Fitting an antibody to an acidic, loop-rich site on an SRCR domain

How does an antibody hold a surface made mostly of loops, where carboxylates sit among exposed backbone, cysteines and aromatic rings? Polar groups there are already well served by water, so a binder has to repay each one it buries. That is the problem posed by our target, a scavenger receptor cysteine-rich (SRCR) domain from the starfish Patiria pectinifera. Every structure and every change in binding described here is a prediction, not a measurement.

Here is the target: LRLAGGRTPLEGRVEVFHDGQWGTVCDDGWDLLDAKVVCTQLGNYEALSAKCCANFGQGTGPILIDGLACNGNEDLIEDCRHEGWGSHNCQHYEDAGVVCT

And here is the starting antibody Fv, our first lead: VH: EVQLVESGGALVQPGRSLRLSCAASGFTFDDEVMHWVRQAPGKGLEWVSGINAAGDPIGYADSVKGRFTISRDNAKNSLYLQVNSLRAEDTALYYCVKSSKPDSTVENGYLPFAYWGQGTLVTVSS VL: DIVMTQFPLSLPVTPGEPASISCRSSQSLLNGKGRSKLDWYLQKPGQSPQLLIYLASFRLSGVPDRFSGSGSGTDFTLKISRVEAEDVGVYYCMQSQQLFTFGQGTRLEIK

In silico complex, binder last:
């Protein structure tokens, strides 16, 4: 898990590492509960904002997660429900981002 | 209050170009997804293009690809649409549109077209 | 590409009577949370479009409760329980699953 394209290490496009590749998360269904899990996973940060629409620029790897549905309590983003790795109907203009604090 | 004011529409001959502008106020422009939507006289609505807060185009309608370019200047709170190689079928009222999350319980990837300007008229006629 | 089809295209209604407008998409509009990315807009005569219903069934604040949206996936309906004169205009559905596509519009008129 990493953030890319932000002005600080605590903001950016959400990228996950899976099967040897960095990939992105689609913003379909993307909400603050999902952002909370990401920010917690990065270093127990608080989630200030969940961003859609490639706010921090479009990624270039595969879109690995669509329909992420975290409860907000999960330790890892991969523990949240989603459509299955690499299963999506998205494009990179829909890459999800966060602002952590 | 959100205000969107379009300008730059004119009567022009086919093959010519125009630059449409939208002056935005009443919100933090740098944070928002913006769109152009057009409506030919007596016809329905057609999404033309959108652009994210970072200035990356979301896409273009097939009818305008290669001819139209969306851009923004966040320092000037302005949205632009460069419309080249104009055709008769591009005749329309062009609306500036701001997406917005309808309420706090809705996911952030969902931004309907909440605010519309009054439009600027482009007429392409010989 | 997703095609949005509205029915009927013209809908004359007697004031006080209900109205129903259908919208069909060529592909599912469901997102990963089970919500459909389908909105309804009204364009009153001489005005810019205004948002009425979002995510198929949620009424925007300030929209009268006589408006309701229903449907999921590919088939959607906007209902007006008792049409008033101020409801005249053209109603558009729009999908936002793959870029953005409007239906062709339904003109609601008082007969």
């Amino acid at each position: 898990l990493r953030l890319a394209g932000g002005r600080t290490p605590l903001e950016g496009r959400v990228e996950v590492f899976h099967d040897g590749q960095w990939g992105t998360v689609c913003d379909d269904g993307w909400d603050l509960l999902d952002a909370k899990v990401v920010c917690t996973q990065l270093g127990n940060y608080e989630a200030l904002s969940a961003k859609c629409c490639a706010n921090f620029g479009q990624g270039t790897g595969p879109i690995l997660i669509d329909g992420l549905a975290c409860n907000g309590n999960e330790d890892l983003i991969e523990d949240c429900r989603h459509e299955g790795w690499g299963s999506h109907n998205c494009q990179h203009y829909e890459d999800a981002g966060v602002v952590c604090t | 209050e959100v205000q969107l004011v379009e300008s730059g529409g004119a009567l022009v001959q086919p093959g010519r170009s125009l630059r449409l502008s939208c002056a935005a106020s009443g919100f933090t422009f740098d944070d928002e997804v913006m769109h152009w939507v057009r409506q030919a006289p007596g016809k329905g609505l057609e999404w033309v293009s959108g652009i994210n807060a970072a200035g990356d185009p979301i896409g273009y309608a097939d009818s305008v690809k290669g001819r139209f370019t969306i851009s923004r200047d966040n320092a000037k709170n302005s949205l632009y649409l460069q419309v080249n190689s104009l055709r008769a079928e591009d005749t329309a009222l062009y609306y500036c549109v701001k997406s917005s999350k309808p309420d706090s319980t809705v996911e952030n990837g969902y931004l309907p077209f909440a605010y519309w300007g009054q439009g600027t008229l482009v007429t392409v006629s010989s | 590409d997703i095609v949005m089809t509205q029915f009927p295209l013209s809908l004359p209604v007697t004031p006080g009577e209900p109205a129903s407008i259908s919208c069909r998409s060529s592909q599912s509009l469901l997102n990963g949370k089970g919500r459909s990315k389908l909105d309804w807009y009204l364009q009153k005569p001489g005005q810019s479009p205004q948002l009425l219903i979002y995510l198929a069934s949620f009424r925007l604040s300030g929209v009268p409760d006589r408006f309701s949206g229903s449907g999921s996936g590919t088939d959607f309906t906007l209902k007006i329980s008792r049409v008033e004169a101020e409801d005249v205009g053209v109603y558009y559905c729009m999908q936002s699953q793959q870029l953005f596509t409007f239906g062709q519009g339904t003109r609601l008129e008082i007969k």

HC and LC mark the antibody's heavy and light chains, each numbered sequentially, and residues without either label belong to the target. Each variant is built on the current lead and compared with it.

Let's talk about LC L99N. It is predicted to hurt binding. LC Leu99, in CDR-L3, rests against Tyr93 and hydrogen-bonds to it through its own backbone. Asparagine still makes a hydrogen bond to Tyr93, but the packing is gone, which suggests that this ring prefers a nonpolar neighbour.

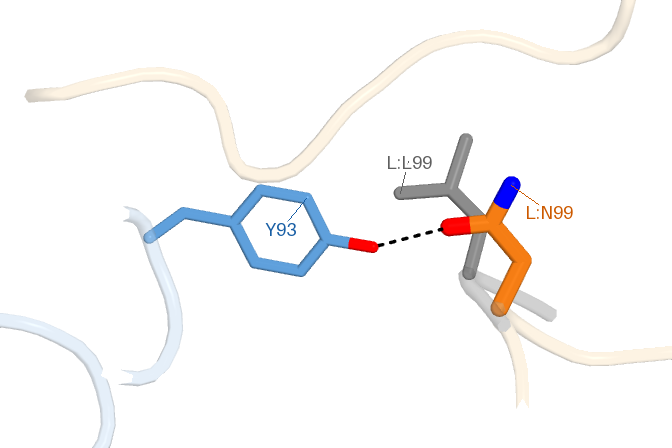
LC L99N beside Tyr93, with the old side chain in gray, the new one in orange and the target's residues in blue. The close-ups each come from a single predicted structure, whose polar contacts are dashed; the text counts only contacts that most of the models share.

Predicted affinity for the HC L111Y variant stays about the same. Tyrosine lies against Cys52 as leucine did. Nearby in CDR-H3, HC Asn108 gives up its hold on Trp30 and Ala50 and touches Asp31 instead. There seems to be room for a ring, but no net reward, so we keep leucine.

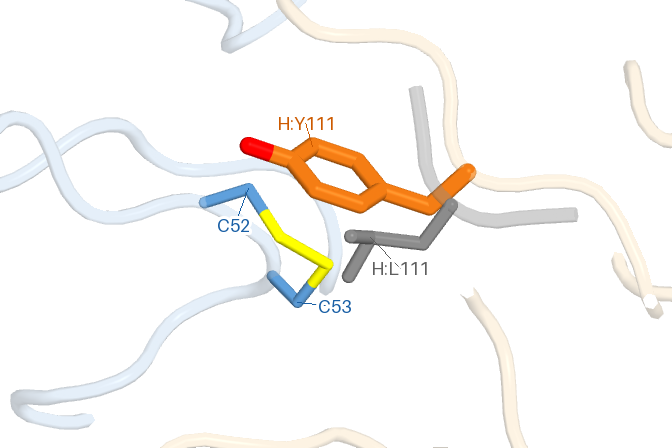
HC L111Y with the target's Cys52 and Cys53.

As long as HC G109H + LC L99D is included, the binder is expected to fall far short of the current lead. The variant has no reliable bound structure. HC Gly109 only grazes Asp27, Trp30 and Cys52, and histidine may be too bulky there, while aspartate puts a charge where leucine covered Tyr93. Either could be responsible.

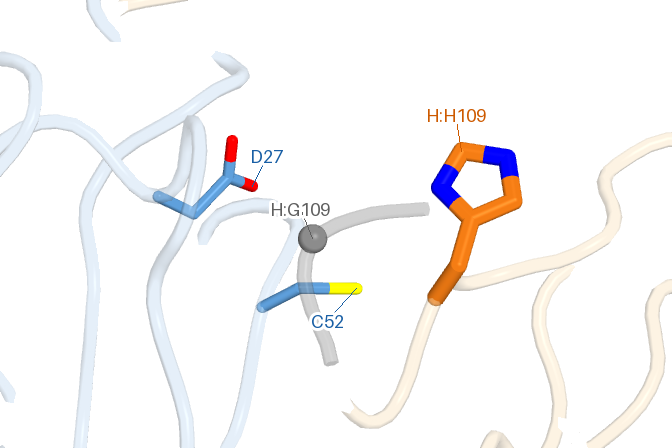
HC G109H near Asp27 and Cys52, with the variant laid onto the earlier design's pose.

The HC N52M + LC N31R variant probably binds far less strongly, according to the prediction. Again, its placement is uncertain. HC Asn52, in CDR-H2, hydrogen-bonds to the backbone of Cys53 and Ala54, a job methionine cannot take over. LC Asn31 just brushes Asp28 and Gly29, where arginine might suit the charge yet crowd the loop. We cannot separate the effects.

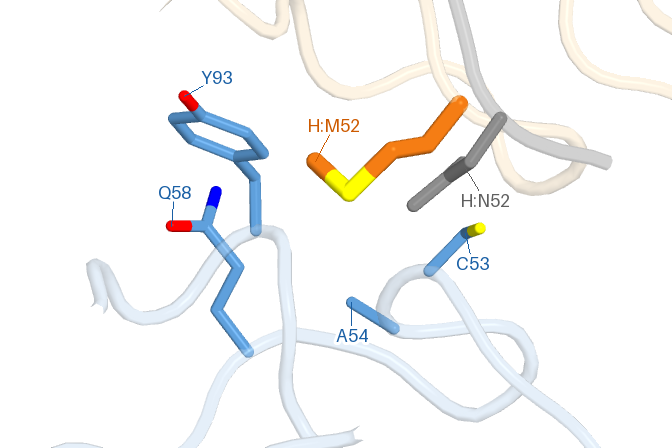
HC N52M with Cys53, Ala54, Gln58 and Tyr93.

Now take HC N52W + LC K33H. It is predicted to hurt binding badly, and no trustworthy complex emerges. Tryptophan replaces the small amide of HC Asn52 with a large ring system. Histidine, shorter than lysine and mostly neutral, replaces LC Lys33, which forms a salt bridge with Asp31, hydrogen-bonds to the Gly29 backbone and leans on Gly29 and Ala69. This variant alone cannot tell us which matters more.

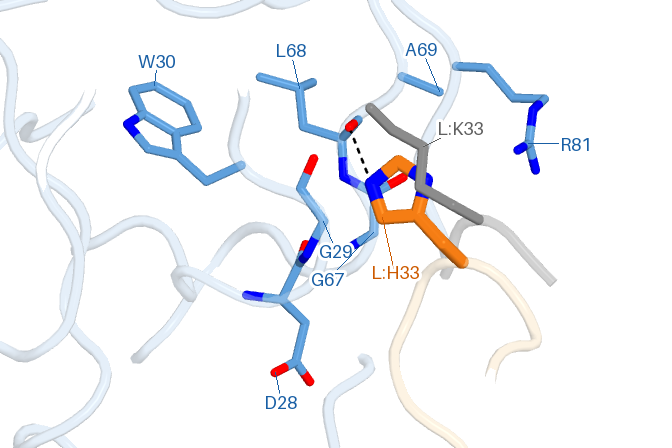
LC K33H with nearby target residues, including Asp28, Gly29, Gly67 and Ala69.

Predicted affinity for the LC K37N variant drops sharply. LC Lys37, in CDR-L1, forms salt bridges with Asp28 and Glu94, and with asparagine there the antibody has no dependable pose. Because this mutation comes alone, we can place the loss at this position. A short, neutral amide presumably can neither reach those carboxylates nor offset their charge.

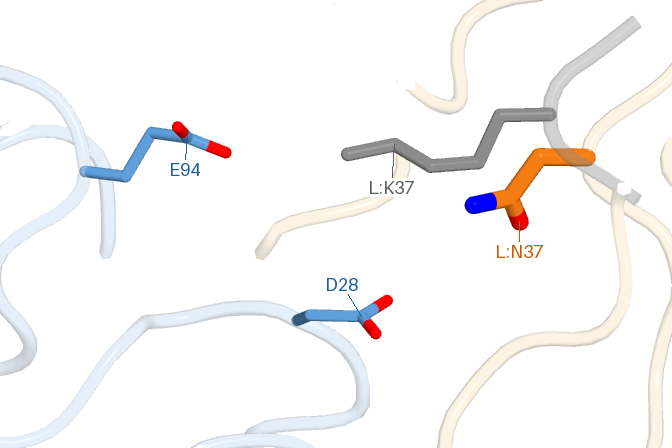
LC K37N with Asp28 and Glu94.

With LC L99I included, the binder is expected to track the current lead closely. Isoleucine keeps both the backbone hydrogen bond to Tyr93 and the packing against it. Set beside the asparagine result, this suggests that nonpolar character matters more than where the side chain branches. Leucine stays.

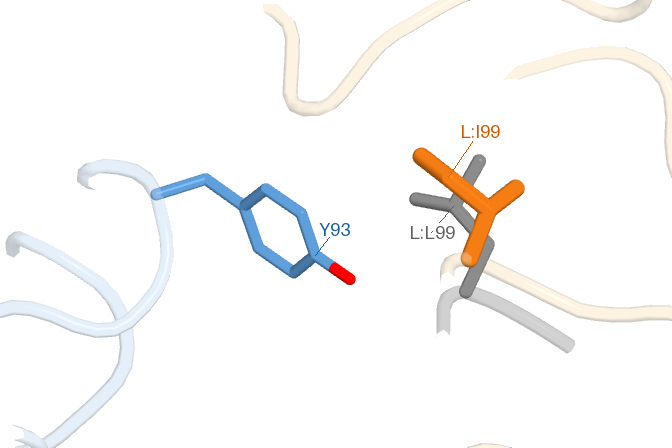
LC L99I beside Tyr93.

The HC N52Q + HC A53Q variant probably binds much more weakly, going by the prediction. Its bound arrangement is left in doubt. Glutamine keeps the amide of HC Asn52 but moves it a carbon farther out, perhaps overshooting the backbone of Cys53 and Ala54. The other glutamine adds bulk where HC Ala53 skims Asn55, so crowding is also possible.

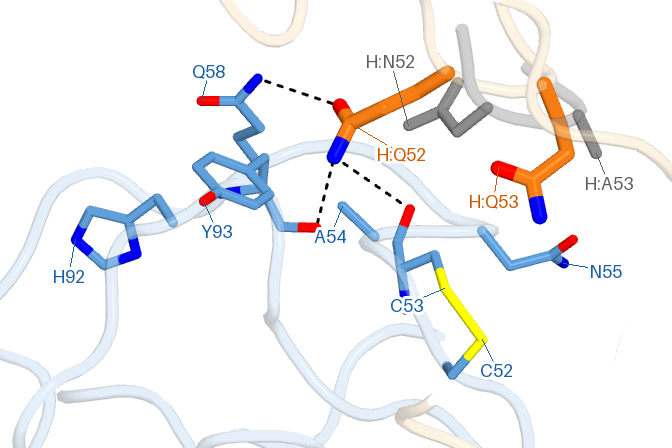
HC N52Q + HC A53Q with nearby target residues, including Cys53, Ala54 and Asn55.

Let's turn to HC D56E + LC K33H. It is predicted to help binding greatly, and it becomes the current lead. HC Asp56 hardly reached Gly57 and Gln58, whereas the longer glutamate settles against both and hydrogen-bonds to the Gln58 backbone. HC Pro57 adds a backbone hydrogen bond to Gln58, while HC Asn52 loses its bond to Cys53 and keeps the one to Ala54. LC His33 lies against Gly29 and Gly67, without lysine's salt bridge or hydrogen bond.

The extra reach in CDR-H2 is an appealing explanation, but neither mutation is tested alone. We do learn that LC His33 can be accommodated, which casts suspicion on the tryptophan it was paired with earlier.

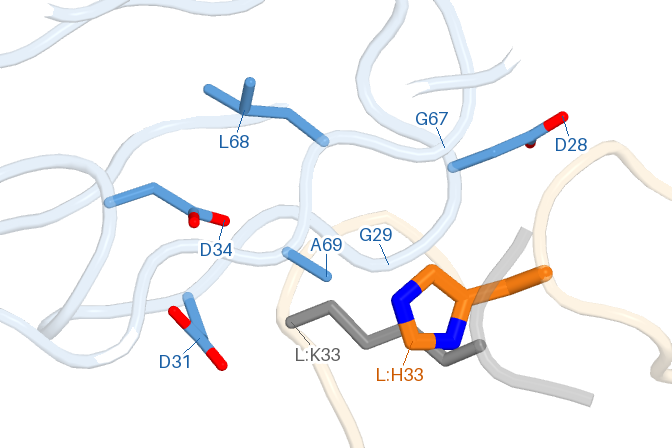
LC K33H with nearby target residues, including Gly29, Asp31, Gly67 and Ala69.

Predicted affinity for the HC N52D + LC L30P variant goes down steeply, and no convincing pose remains. Aspartate has nearly asparagine's shape but cannot donate a hydrogen bond to the Ala54 backbone. Proline lacks a backbone NH and constrains CDR-L1, just where the backbone of LC Leu30 bonds to Asn89. Either change could plausibly disturb the fit.

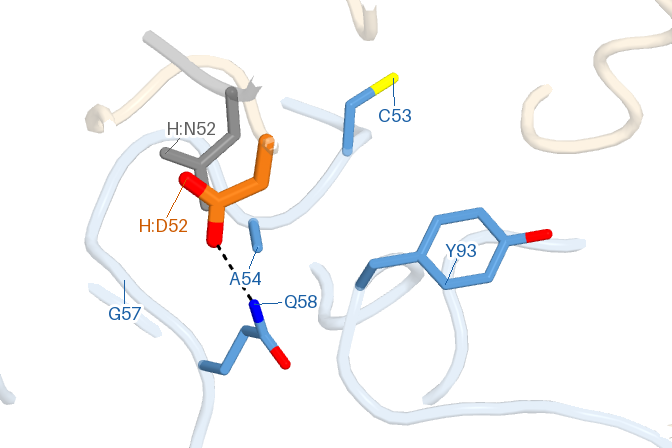
HC N52D with Cys53, Ala54, Gly57, Gln58 and Tyr93.

As long as HC I58M is included, the binder is expected to outbind the current lead, so we carry this mutation forward. Methionine, in CDR-H2, sits against Tyr93 as isoleucine did, and across the interface LC His33 gains contact with Asp28. A flexible, sulfur-containing chain may fit the ring better, though the contacts alone do not establish why.

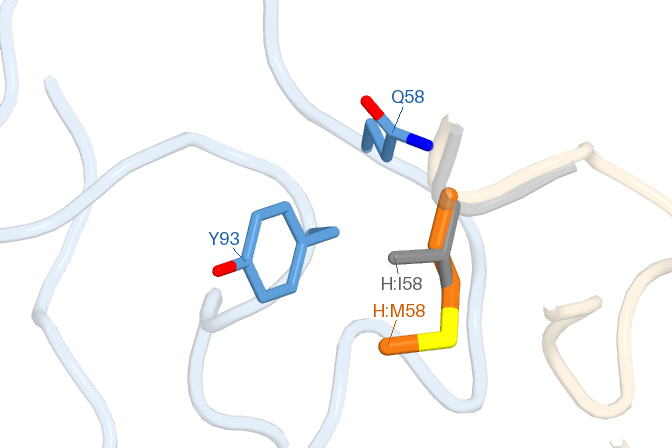
HC I58M with Gln58 and Tyr93.

The HC G109A + LC Q98K variant probably binds about as strongly, as modelled. HC Ala109 makes no lasting target contact, and LC Lys98 only skirts Tyr93, as glutamine did. Around them, HC Tyr110 meets Cys52 and Cys53 and LC His33 meets Gly67, while HC Glu107 lets go of Gly29 and HC Asn108 of Trp30 and Ala50. These trades seem to cancel, and we adopt neither mutation.

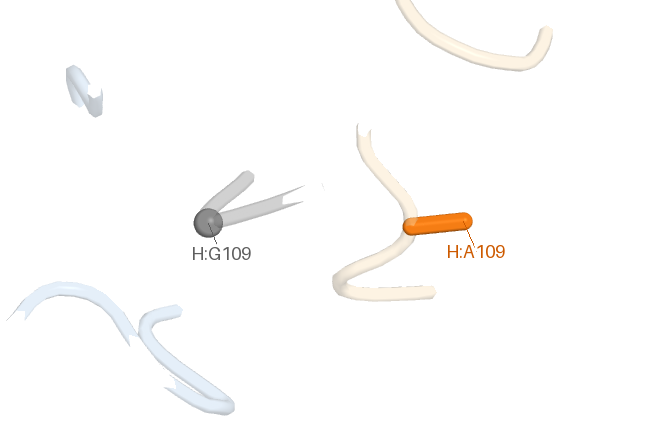
HC G109A, with the old binder laid onto the new pose and no target residue close enough to be drawn.

Consider HC N108Q. It is predicted to leave binding essentially unchanged. The backbone-to-backbone hydrogen bond with Trp30 survives, and where asparagine touched Ala50, glutamine also reaches Trp30 and Cys52. LC His33, meanwhile, slips off Asp28. Broader contact here brings no evident gain, so asparagine remains.

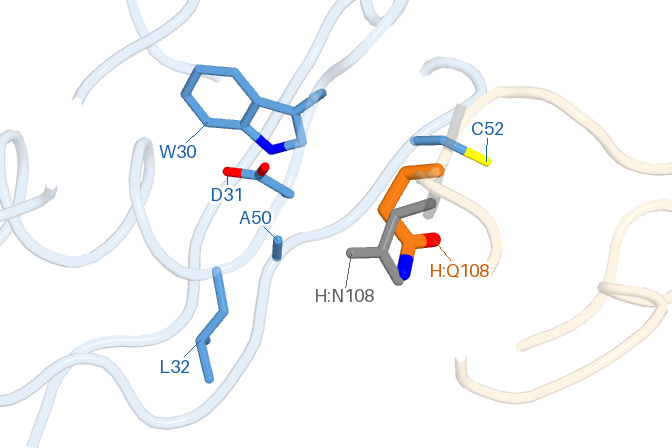
HC N108Q with Trp30, Asp31, Leu32, Ala50 and Cys52.

Predicted affinity for the HC E107Y variant holds roughly level. Glutamate rests on Gly29, and tyrosine covers Asp28 as well. Removing a negative charge beside an acidic loop sounds helpful, but covering a carboxylate may carry its own cost. The current lead stands.

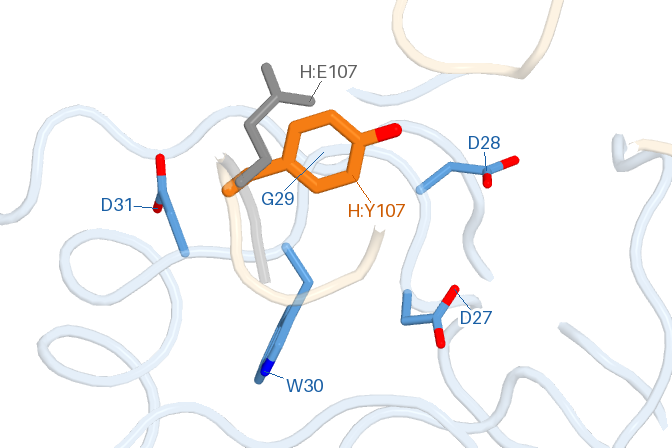
HC E107Y beside the target loop from Asp27 to Asp31.

With HC E56D + LC G32R included, the binder is expected to underperform the current lead by a wide margin. Aspartate keeps the packing and hydrogen bond at Gln58 but loses Gly57. Arginine reaches Asp66, Gly67, Glu83 and His88, forming salt bridges with the acids. Yet the backbone bond from LC Gly32 to Asp28 disappears, as do the LC Leu30 bond to Asn89 and the contacts of LC Asn31 and LC His33 with Asp28. New contacts from HC Asn108 to Trp30 and LC His33 to Gly67 do not rescue it. Arginine may pull CDR-L1 out of place, though the shorter HC Asp56 could share the blame.

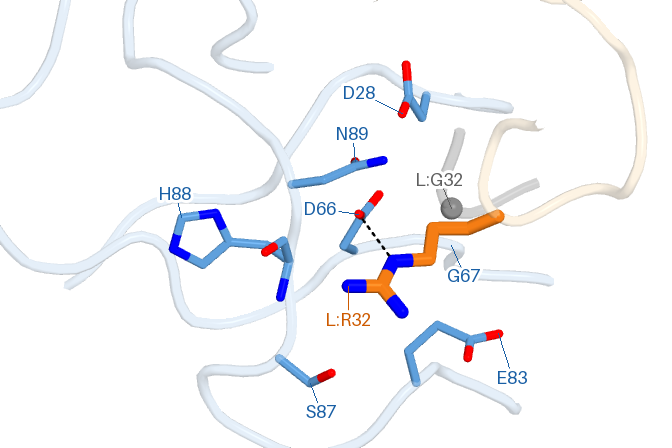
LC G32R with nearby target residues, including Asp28, Asp66, Glu83, His88 and Asn89.

That leaves HC D56E + HC I58M + LC K33H as the best design overall, with a confidently modelled interface and far stronger predicted binding than the starting antibody.

Its sequence is: VH: EVQLVESGGALVQPGRSLRLSCAASGFTFDDEVMHWVRQAPGKGLEWVSGINAAGEPMGYADSVKGRFTISRDNAKNSLYLQVNSLRAEDTALYYCVKSSKPDSTVENGYLPFAYWGQGTLVTVSS VL: DIVMTQFPLSLPVTPGEPASISCRSSQSLLNGHGRSKLDWYLQKPGQSPQLLIYLASFRLSGVPDRFSGSGSGTDFTLKISRVEAEDVGVYYCMQSQQLFTFGQGTRLEIK

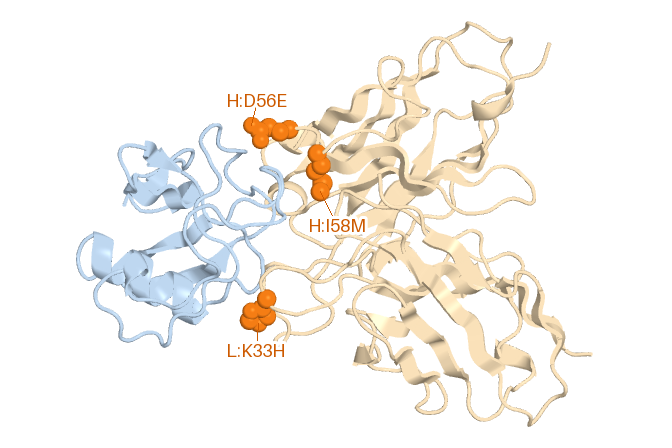
The final complex, with the target in pale blue, the binder in pale orange and the side chains that differ from the start as orange spheres.

So what does this target want? The predictions favor a long, positive side chain at LC Lys37, between Asp28 and Glu94, and nonpolar company for Tyr93, from methionine at HC 58 and leucine or isoleucine at LC 99. They favor glutamate at HC 56, reaching Gly57 and Gln58, together with histidine at LC 33 over Gly29. They also support keeping HC Asn52 as a compact hydrogen-bond donor to the target backbone, although every replacement there came with a second mutation.

CDR-H3 looks more forgiving, accepting larger side chains at HC 107, 108 and 111 without predicted benefit. The changes to avoid are a short, neutral residue at LC 37, a polar one at LC 99 and, more tentatively, proline or arginine where the CDR-L1 backbone meets Asn89 and Asp28. Even on this acidic surface, new salt bridges do not guarantee better predicted binding.